# A nanobody against endodeoxyribonuclease RusA

The starting design is a 122-residue nanobody that sits across a helix and a nearby strand of endodeoxyribonuclease RusA. All structures here are computed, and the effect of each substitution is inferred from prediction rather than measured.

Target sequence: MGFKTYKYRLPFKPDTVNSHWIITSRGKALSKEGKQFRKDVQNYIKLYKIYRFVGEIKVRIKLFFKDKRKRDVDNYLKGILDSFNGILWNDDSQIYCLQVTKELSKDNFFEIEIEGTE

Starting nanobody: QVQLQESGGGLVQAGGSLRLSCAASGNIFSKNSGGWYRQAPGKEREFVAGIRRDGDTLYADSVKGRFTISRDNAKNTVYLQMNSLKPEDTAVYYCAVLVVRRGEIIEIYDYWGQGTQVTVSS

The two are predicted to dock like this:
């Protein structure tokens, strides 16, 4: 317990808001792609003993893509944050600082760095 | 520095079984969580099964009840027993290990094997 910084490398392609949700007659719901992404991320985190942050946190996200397609970095935030909400932290309102960047790489994946208190 | 080698893939008829092995250098699986992932042609990599350092196991919904992950710490090897195989299980299967580096930042890294092909025909 105490002040900690954790960095996770998630070996999954970041899911864009455009593919993460679908519109149904009852409102917005997770798409097949969105459900798979969330399950993959959550199962990956559960392989490591979960450390849940309390209080204010700073979150840094790095997106890594294999290609140079034009991408708005903010389109990937909802899917990622929703995957960790209730798992690594209790509520997104704990985030007092959020940073996101993108890079070209050999593989599609993302990193998340969380700084705060357990 | 971590080396992982998968084996046990091949061609099998639907309903059949295969056992995948992942041998690692050193005592990596006794100290770290291990896992299996797969990637089918034209699809993104997906989680299949994992085993924590403490022995707890996790499974993707699509394989629960059909696949079993296990570990032999003496052989530094993680296994995936795949039963009741279906054509949709066709993929390259990758072994992975999550290693913790302690420093100013606590980092969780993954290392991957080269993969082994599993093909399930109808």
């Amino acid at each position: 317990m105490g002040f900690k910084t954790y960095k996770y490398r998630l070996p999954f392609k970041p899911d864009t808001v455009n593919s993460h949700w679908i519109i149904t007659s009852r409102g917005k719901a997770l798409s097949k792609e969105g459900k798979q992404f969330r399950k993959d991320v959550q199962n990956y985190i559960k392989l490591y003993k979960i450390y849940r942050f309390v209080g204010e946190i700073k979150v840094r996200i790095k997106l890594f893509f294999k290609d140079k397609r034009k991408r708005d970095v903010d389109n990937y935030l909802k899917g990622i944050l929703d995957s960790f909400n209730g798992i690594l932290w209790n509520d997104d309102s704990q985030i007092y600082c959020l940073q996101v960047t993108k890079e070209l790489s050999k593989d599609n994946f993302f990193e998340i760095e969380i700084e705060g208190t357990e | 520095q971590v080396q992982l080698q998968e084996s046990g893939g091949g061609l099998v008829q639907a309903g059949g079984s295969l056992r995948l092995s992942c041998a690692a250098s050193g005592n990596i699986f006794s100290k770290n969580s291990g896992g299996w992932y797969r990637q089918a042609p034209g699809k993104e990599r997906e989680f299949v099964a994992g085993i924590r350092r403490d022995g707890d196991t996790l499974y993707a919904d699509s394989v629960k009840g059909r696949f079993t992950i296990s570990r032999d710490n003496a052989k530094n090897t993680v296994y995936l027993q795949m039963n009741s195989l279906k054509p949709e299980d066709t993929a390259v299967y990758y072994c992975a290990v999550l290693v913790v580096r302690r420093g100013e930042i606590i980092e969780i890294y993954d290392y991957w094997g080269q993969g082994t092909q599993v093909t399930v025909s109808s």

Numbering runs sequentially along each chain, with no antibody scheme. The binder's CDR3 lies alongside the target's strand, where Ile106 and Ile108 make backbone hydrogen bonds. The target's Leu47, at the end of the helix, is surrounded by the binder's Ser33, Phe47, Arg52, Leu58 and Leu98. In the framework, Glu44 and Asp61 form salt bridges with the target's Lys13 and Lys39. Each mutant is compared with its parent, the best design up to that point.

## CDR3 and the target's strand

Phenylalanine in place of Leu98, together with glutamate in place of Ile106, is predicted to be highly unfavorable for binding. In the parent, Leu98 rests against the target's Tyr44 and Leu47, while Ile106 touches Tyr6 and pairs its backbone with Thr5 and Lys7. The mutant cannot be placed reliably on the target. Either a bulkier ring or a charge at a nonpolar contact could be responsible, and neither is kept.

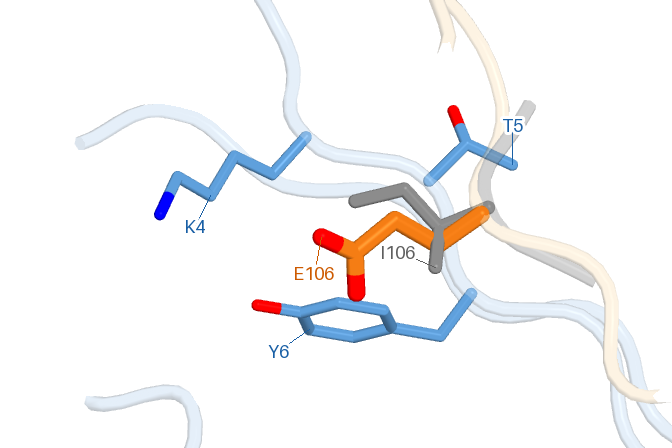
Glutamate in place of Ile106 near the target's Lys4, Thr5 and Tyr6, with the old side chain gray, the new one orange and target residues blue. The close-ups each come from a single predicted structure, whose polar contacts are dashed; only those that persist from model to model count as bonds in the text.

The mutant with proline in place of Ile108 and alanine in place of Asp110 seems, in the prediction, to bind about as strongly as the parent. Proline has no amide hydrogen, and the backbone bond to the target's Lys7 disappears, but it keeps Tyr8 and Tyr48 and adds Tyr6. Ala110 exchanges a salt bridge with the target's Arg9 for contact with Tyr44. New packing may offset the lost polar bonds. The parent stays.

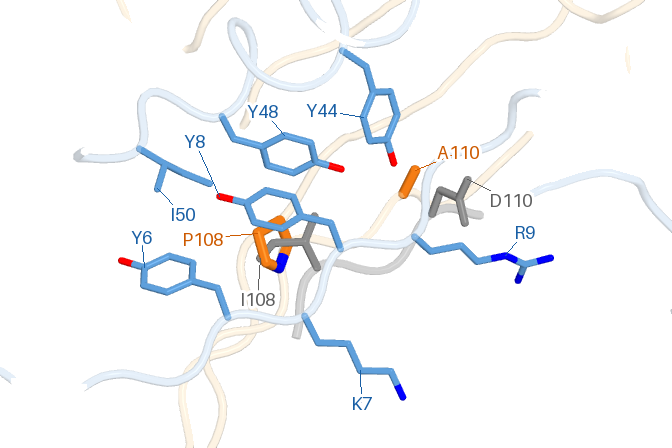
Proline in place of Ile108 and alanine in place of Asp110, with the target's Tyr6 to Arg9, Tyr44 and Tyr48.

With threonine in place of Ile105, predicted affinity falls, and the substitution is dropped. Both side chains touch the target's Thr5, so the contacts do not explain the loss. Threonine keeps the branched shape but may offer too little nonpolar surface.

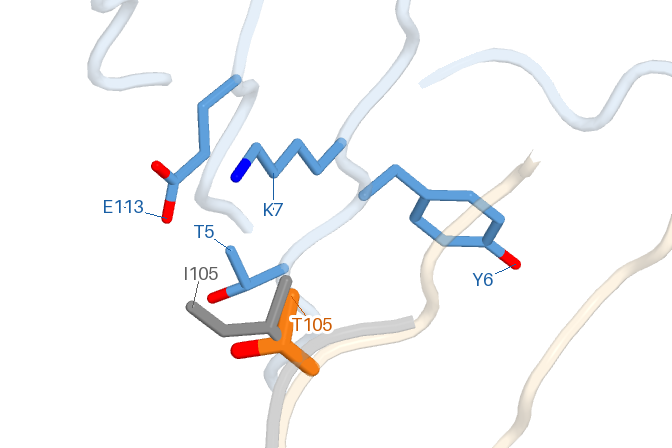
Threonine in place of Ile105 beside the target's Thr5, Tyr6 and Lys7.

## CDR2 and the end of the helix

Tryptophan in place of Leu58, with phenylalanine in place of Val100, is computed to be very unfavorable. The parent's Leu58 lies against the target's Lys46 and Leu47, and Val100 against Tyr48. With both enlarged, no dependable complex emerges. Crowding is plausible at either site, and both keep their original residues.

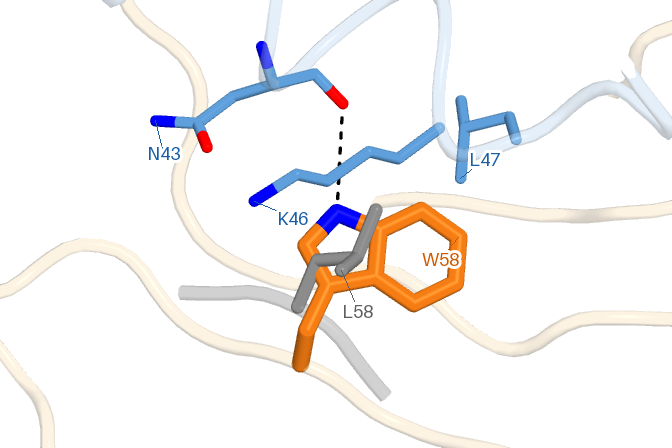
Tryptophan in place of Leu58 near the target's Asn43, Lys46 and Leu47.

The mutant with asparagine in place of Gly50 appears to bind far less strongly than the parent in the model. Gly50 only grazes the target's Leu47, and the mutant has no trustworthy bound position. Glycine may matter for the room it leaves, which even a modest side chain would take away. It is retained.

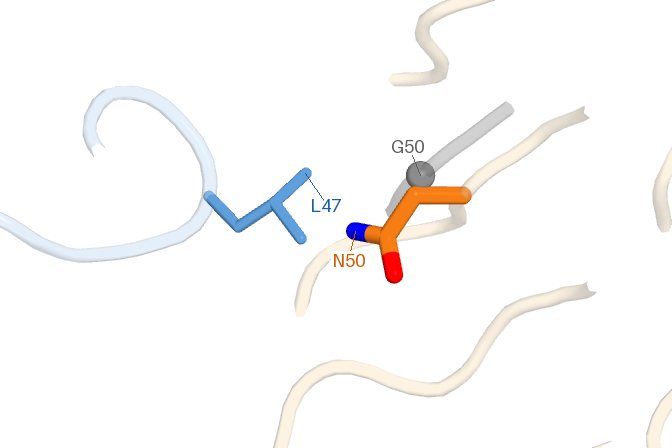
Asparagine in place of Gly50 next to the target's Leu47.

With methionine in place of Arg52 and glutamate in place of Leu58, expected affinity drops sharply. Arg52 lies along the target's Leu47 and donates a hydrogen bond to the backbone of Lys46, which methionine cannot do. Glutamate meanwhile brings a charge to a nonpolar contact. The binding position becomes uncertain, and the pair is discarded with the two effects unseparated.

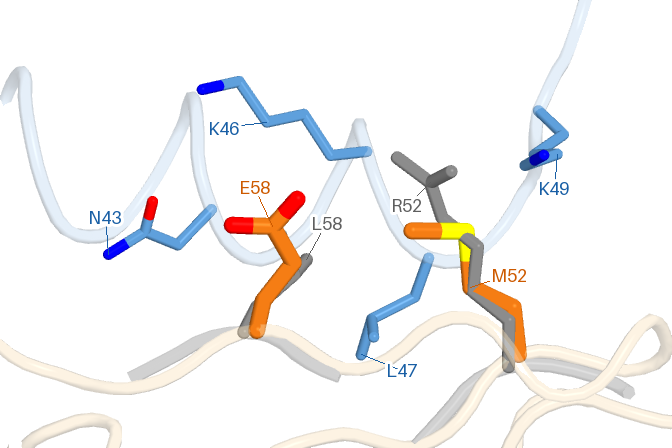
Methionine in place of Arg52 and glutamate in place of Leu58, with the target's Asn43, Lys46, Leu47 and Lys49.

Isoleucine in place of Gly50, combined with glutamine in place of Ile105, is predicted to be strongly unfavorable and is not kept. One substitution adds bulk beside the target's Leu47, and the other makes the partner of Thr5 polar. The model finds no convincing arrangement. Both positions have already suffered from single substitutions, so either could contribute.

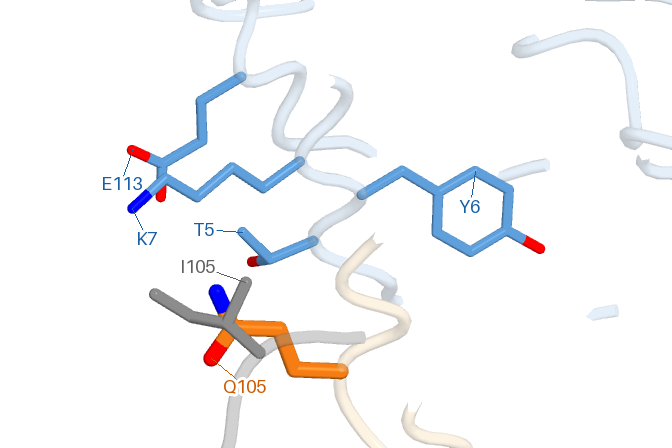
Glutamine in place of Ile105 near the target's Thr5, Lys7 and Glu113.

The mutant with valine in place of Arg52 is modelled as binding much less strongly than the parent. It too lacks a reliable placement, and here position 52 alone is responsible. Valine is short, uncharged and has no side-chain donor for the backbone of the target's Lys46, which suggests that reach and polarity matter. Arginine stays.

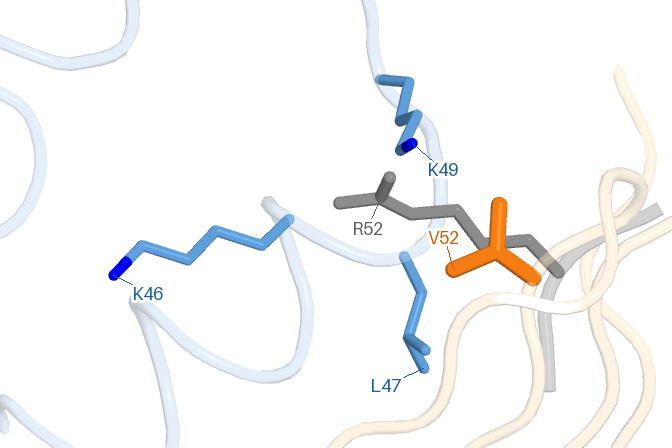
Valine in place of Arg52 near the target's Lys46, Leu47 and Lys49.

With leucine in place of Gly50 and glutamate in place of Leu58, computed affinity falls steeply. Both original residues border the target's Leu47, and the mutant settles into no clear complex. The result fits a lack of space at position 50, though the glutamate may also hurt. The parent is unchanged.

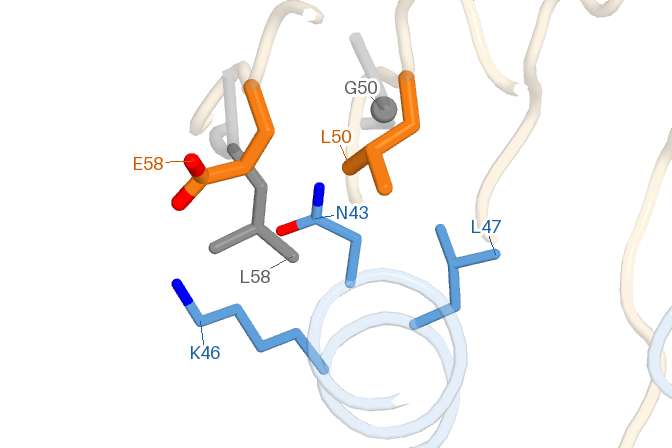
Leucine in place of Gly50 and glutamate in place of Leu58, by the target's Asn43, Lys46 and Leu47.

Tyrosine in place of Ser33, with phenylalanine in place of Leu58, is expected to be very unfavorable for binding. Ser33, in CDR1, hydrogen-bonds to the backbone of the target's Leu47, and Leu58 touches the same residue. The rings may not fit there, but the predicted arrangement is too uncertain to tell. Neither is carried forward.

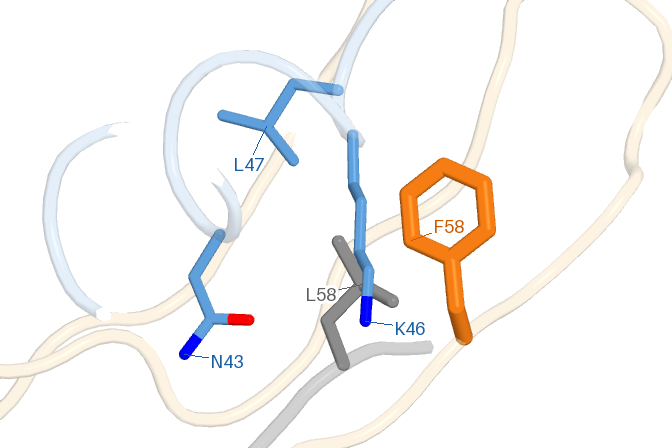
Phenylalanine in place of Leu58 near the target's Asn43, Lys46 and Leu47.

## The tyrosines facing CDR3

The mutant with phenylalanine in place of Ile108 is predicted to bind more strongly than the parent, and becomes the new parent. Isoleucine touches the target's Tyr8 and Tyr48, while phenylalanine also reaches Tyr6. The backbone bond to Lys7 is joined by one to Arg9, and the binder's Tyr109 gains a backbone hydrogen bond to Tyr48. The ring probably fills this aromatic patch better and seats CDR3 more closely against the strand.

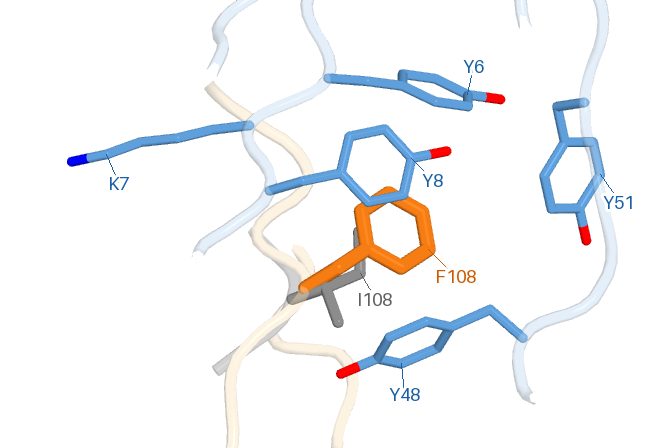
Phenylalanine in place of Ile108 among the target's Tyr6, Tyr8, Tyr48 and Tyr51.

With tyrosine in place of Ile105, modelled affinity falls a long way, so isoleucine remains. Tyrosine still touches the target's Thr5, and the contacts give no clear cause. Taken with the threonine result, this suggests a preference for a medium-sized aliphatic side chain.

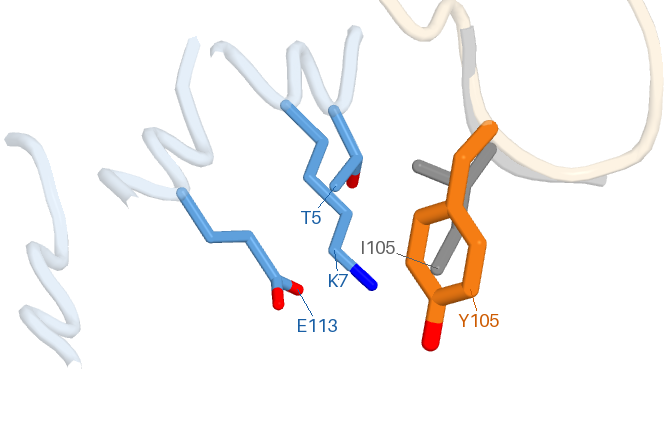
Tyrosine in place of Ile105 near the target's Thr5, Lys7 and Glu113.

Tyrosine in place of Leu98, with isoleucine back in place of Phe108, is predicted to be highly unfavorable. Tyr98 keeps the target's Tyr44 and Leu47 but misses Tyr48, which Leu98 touches in this parent. Ile108 loses Tyr6 and the backbone bond to Arg9. The binder's Glu107 gains a salt bridge with Lys7, but framework bonds to the target's Pro11, Lys13 and Gln36 vanish. The reversion probably explains part of the loss, leaving tyrosine's share unclear. The mutant is set aside.

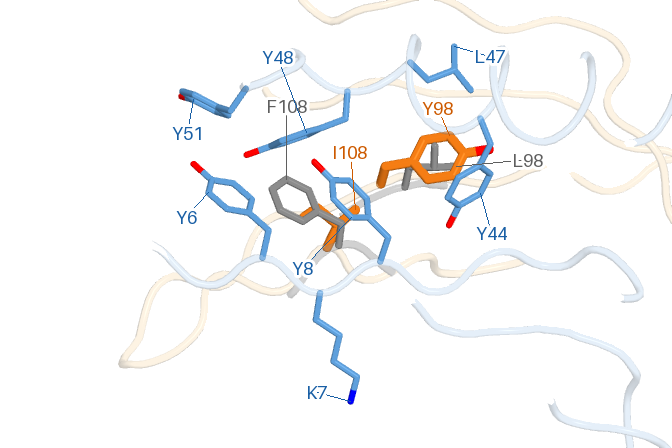
Tyrosine in place of Leu98 and isoleucine in place of Phe108, with the target's Tyr6, Tyr8, Tyr44, Leu47 and Tyr48.

## Around the target's Leu47 and Tyr48

The mutant with arginine in place of Gly50 seems, by prediction, to bind far less strongly than the parent. A long, charged side chain replaces glycine's faint contact with the target's Leu47, and no credible complex results. Polar, nonpolar and charged replacements have now all fared badly, pointing to size as the likely problem. Glycine is kept.

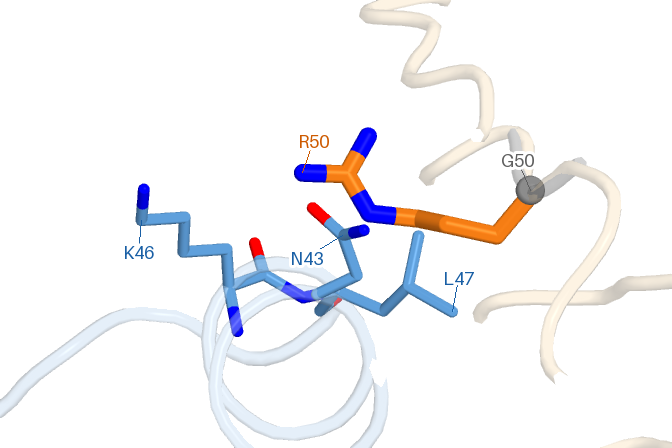
Arginine in place of Gly50, laid onto the parent's pose, near the target's Asn43, Lys46 and Leu47.

With proline in place of Phe108, expected affinity falls. Proline touches the target's Lys7, Tyr8 and Tyr48, but loses Tyr6 and the backbone bonds to Lys7 and Arg9. The bond from the binder's Tyr109 to Tyr48 also goes, and a new salt bridge from Glu107 to Lys7 evidently does not compensate. Proline's earlier neutral result came against isoleucine and alongside another substitution. Phenylalanine stays.

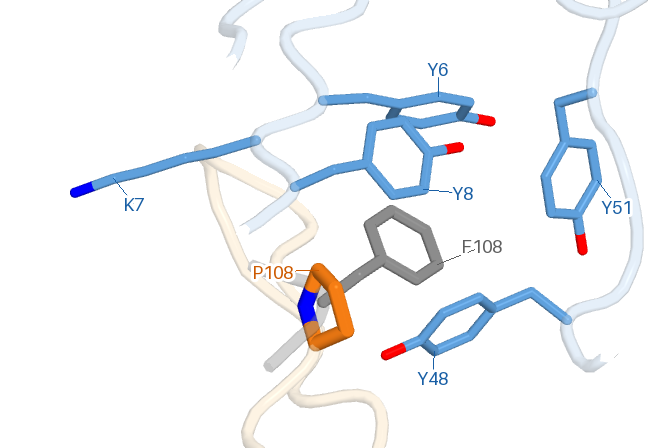
Proline in place of Phe108 near the target's Tyr6, Lys7, Tyr8 and Tyr48.

Lysine in place of Arg52, with tyrosine in place of Glu107, is computed to be favorable for binding, and both pass into the new parent. Lysine preserves the hydrogen bond to the backbone of the target's Lys46 and the contact with Leu47, consistent with a need for a long donor. Tyr107 lies against the target's Lys7 as glutamate does, perhaps covering more of its aliphatic stem. The binder's Glu46 loses its hydrogen bond to Gln36. The contacts do not show which substitution brings the gain.

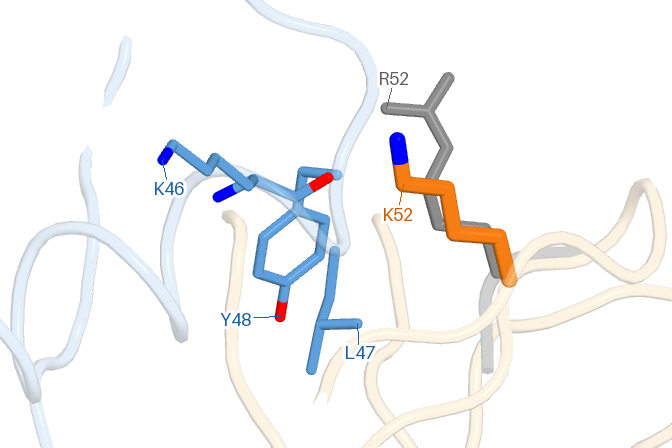
Lysine in place of Arg52 beside the target's Lys46, Leu47 and Tyr48.

The mutant with histidine in place of Leu98 is predicted to bind more strongly than the parent and replaces it. Histidine keeps leucine's contacts with the target's Tyr44, Leu47 and Tyr48, while the binder's Asp110 trades its salt bridge with Arg9 for a hydrogen bond to Tyr48. A compact, polar ring may suit these tyrosines. The larger rings tried here came with other substitutions, so a size limit is only a possibility.

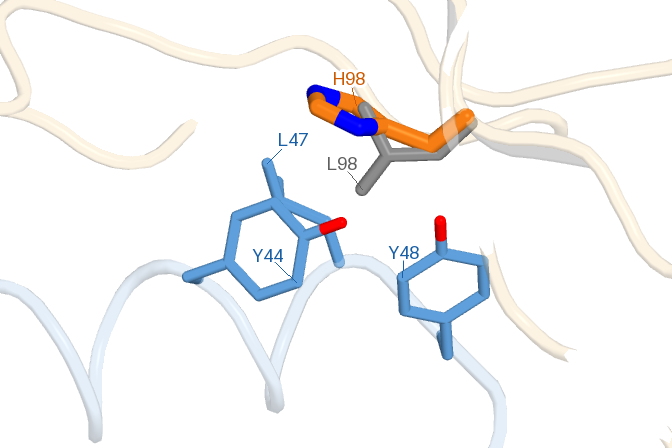
Histidine in place of Leu98 against the target's Tyr44, Leu47 and Tyr48.

## The whole interface

The best design carries Lys52, His98, Tyr107 and Phe108. It is predicted to bind far better than the starting design, with a confidently modelled interface.

Final nanobody: QVQLQESGGGLVQAGGSLRLSCAASGNIFSKNSGGWYRQAPGKEREFVAGIKRDGDTLYADSVKGRFTISRDNAKNTVYLQMNSLKPEDTAVYYCAVHVVRRGEIIYFYDYWGQGTQVTVSS

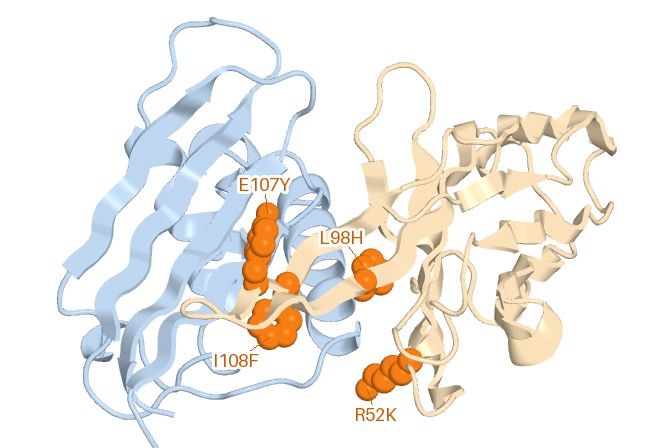
The final complex, with the target pale blue, the binder pale orange and the side chains that differ from the start as orange spheres.

Along the target's strand, the predictions favor a CDR3 that pairs its backbone with Thr5, Lys7 and Arg9 through binder positions 106 and 108. They favor phenylalanine at 108, among the target's Tyr6, Tyr8, Tyr48 and Tyr51, and histidine at 98, against Tyr44, Leu47 and Tyr48. Isoleucine is preferred at 105, and tyrosine at 107 is supported only together with Lys52.

Around the target's Lys46 and Leu47, the predictions favor glycine at binder position 50 and a long, positively charged donor at 52. Ser33, Leu58, Val100 and Ile106 are prudent to keep, although none is varied alone. The framework contacts with the helix and with the target's Pro11 to Lys13 are present but untested. The changes to avoid are any side chain at 50, an aliphatic residue at 52, threonine or tyrosine at 105, and giving up the aromatic ring at 108.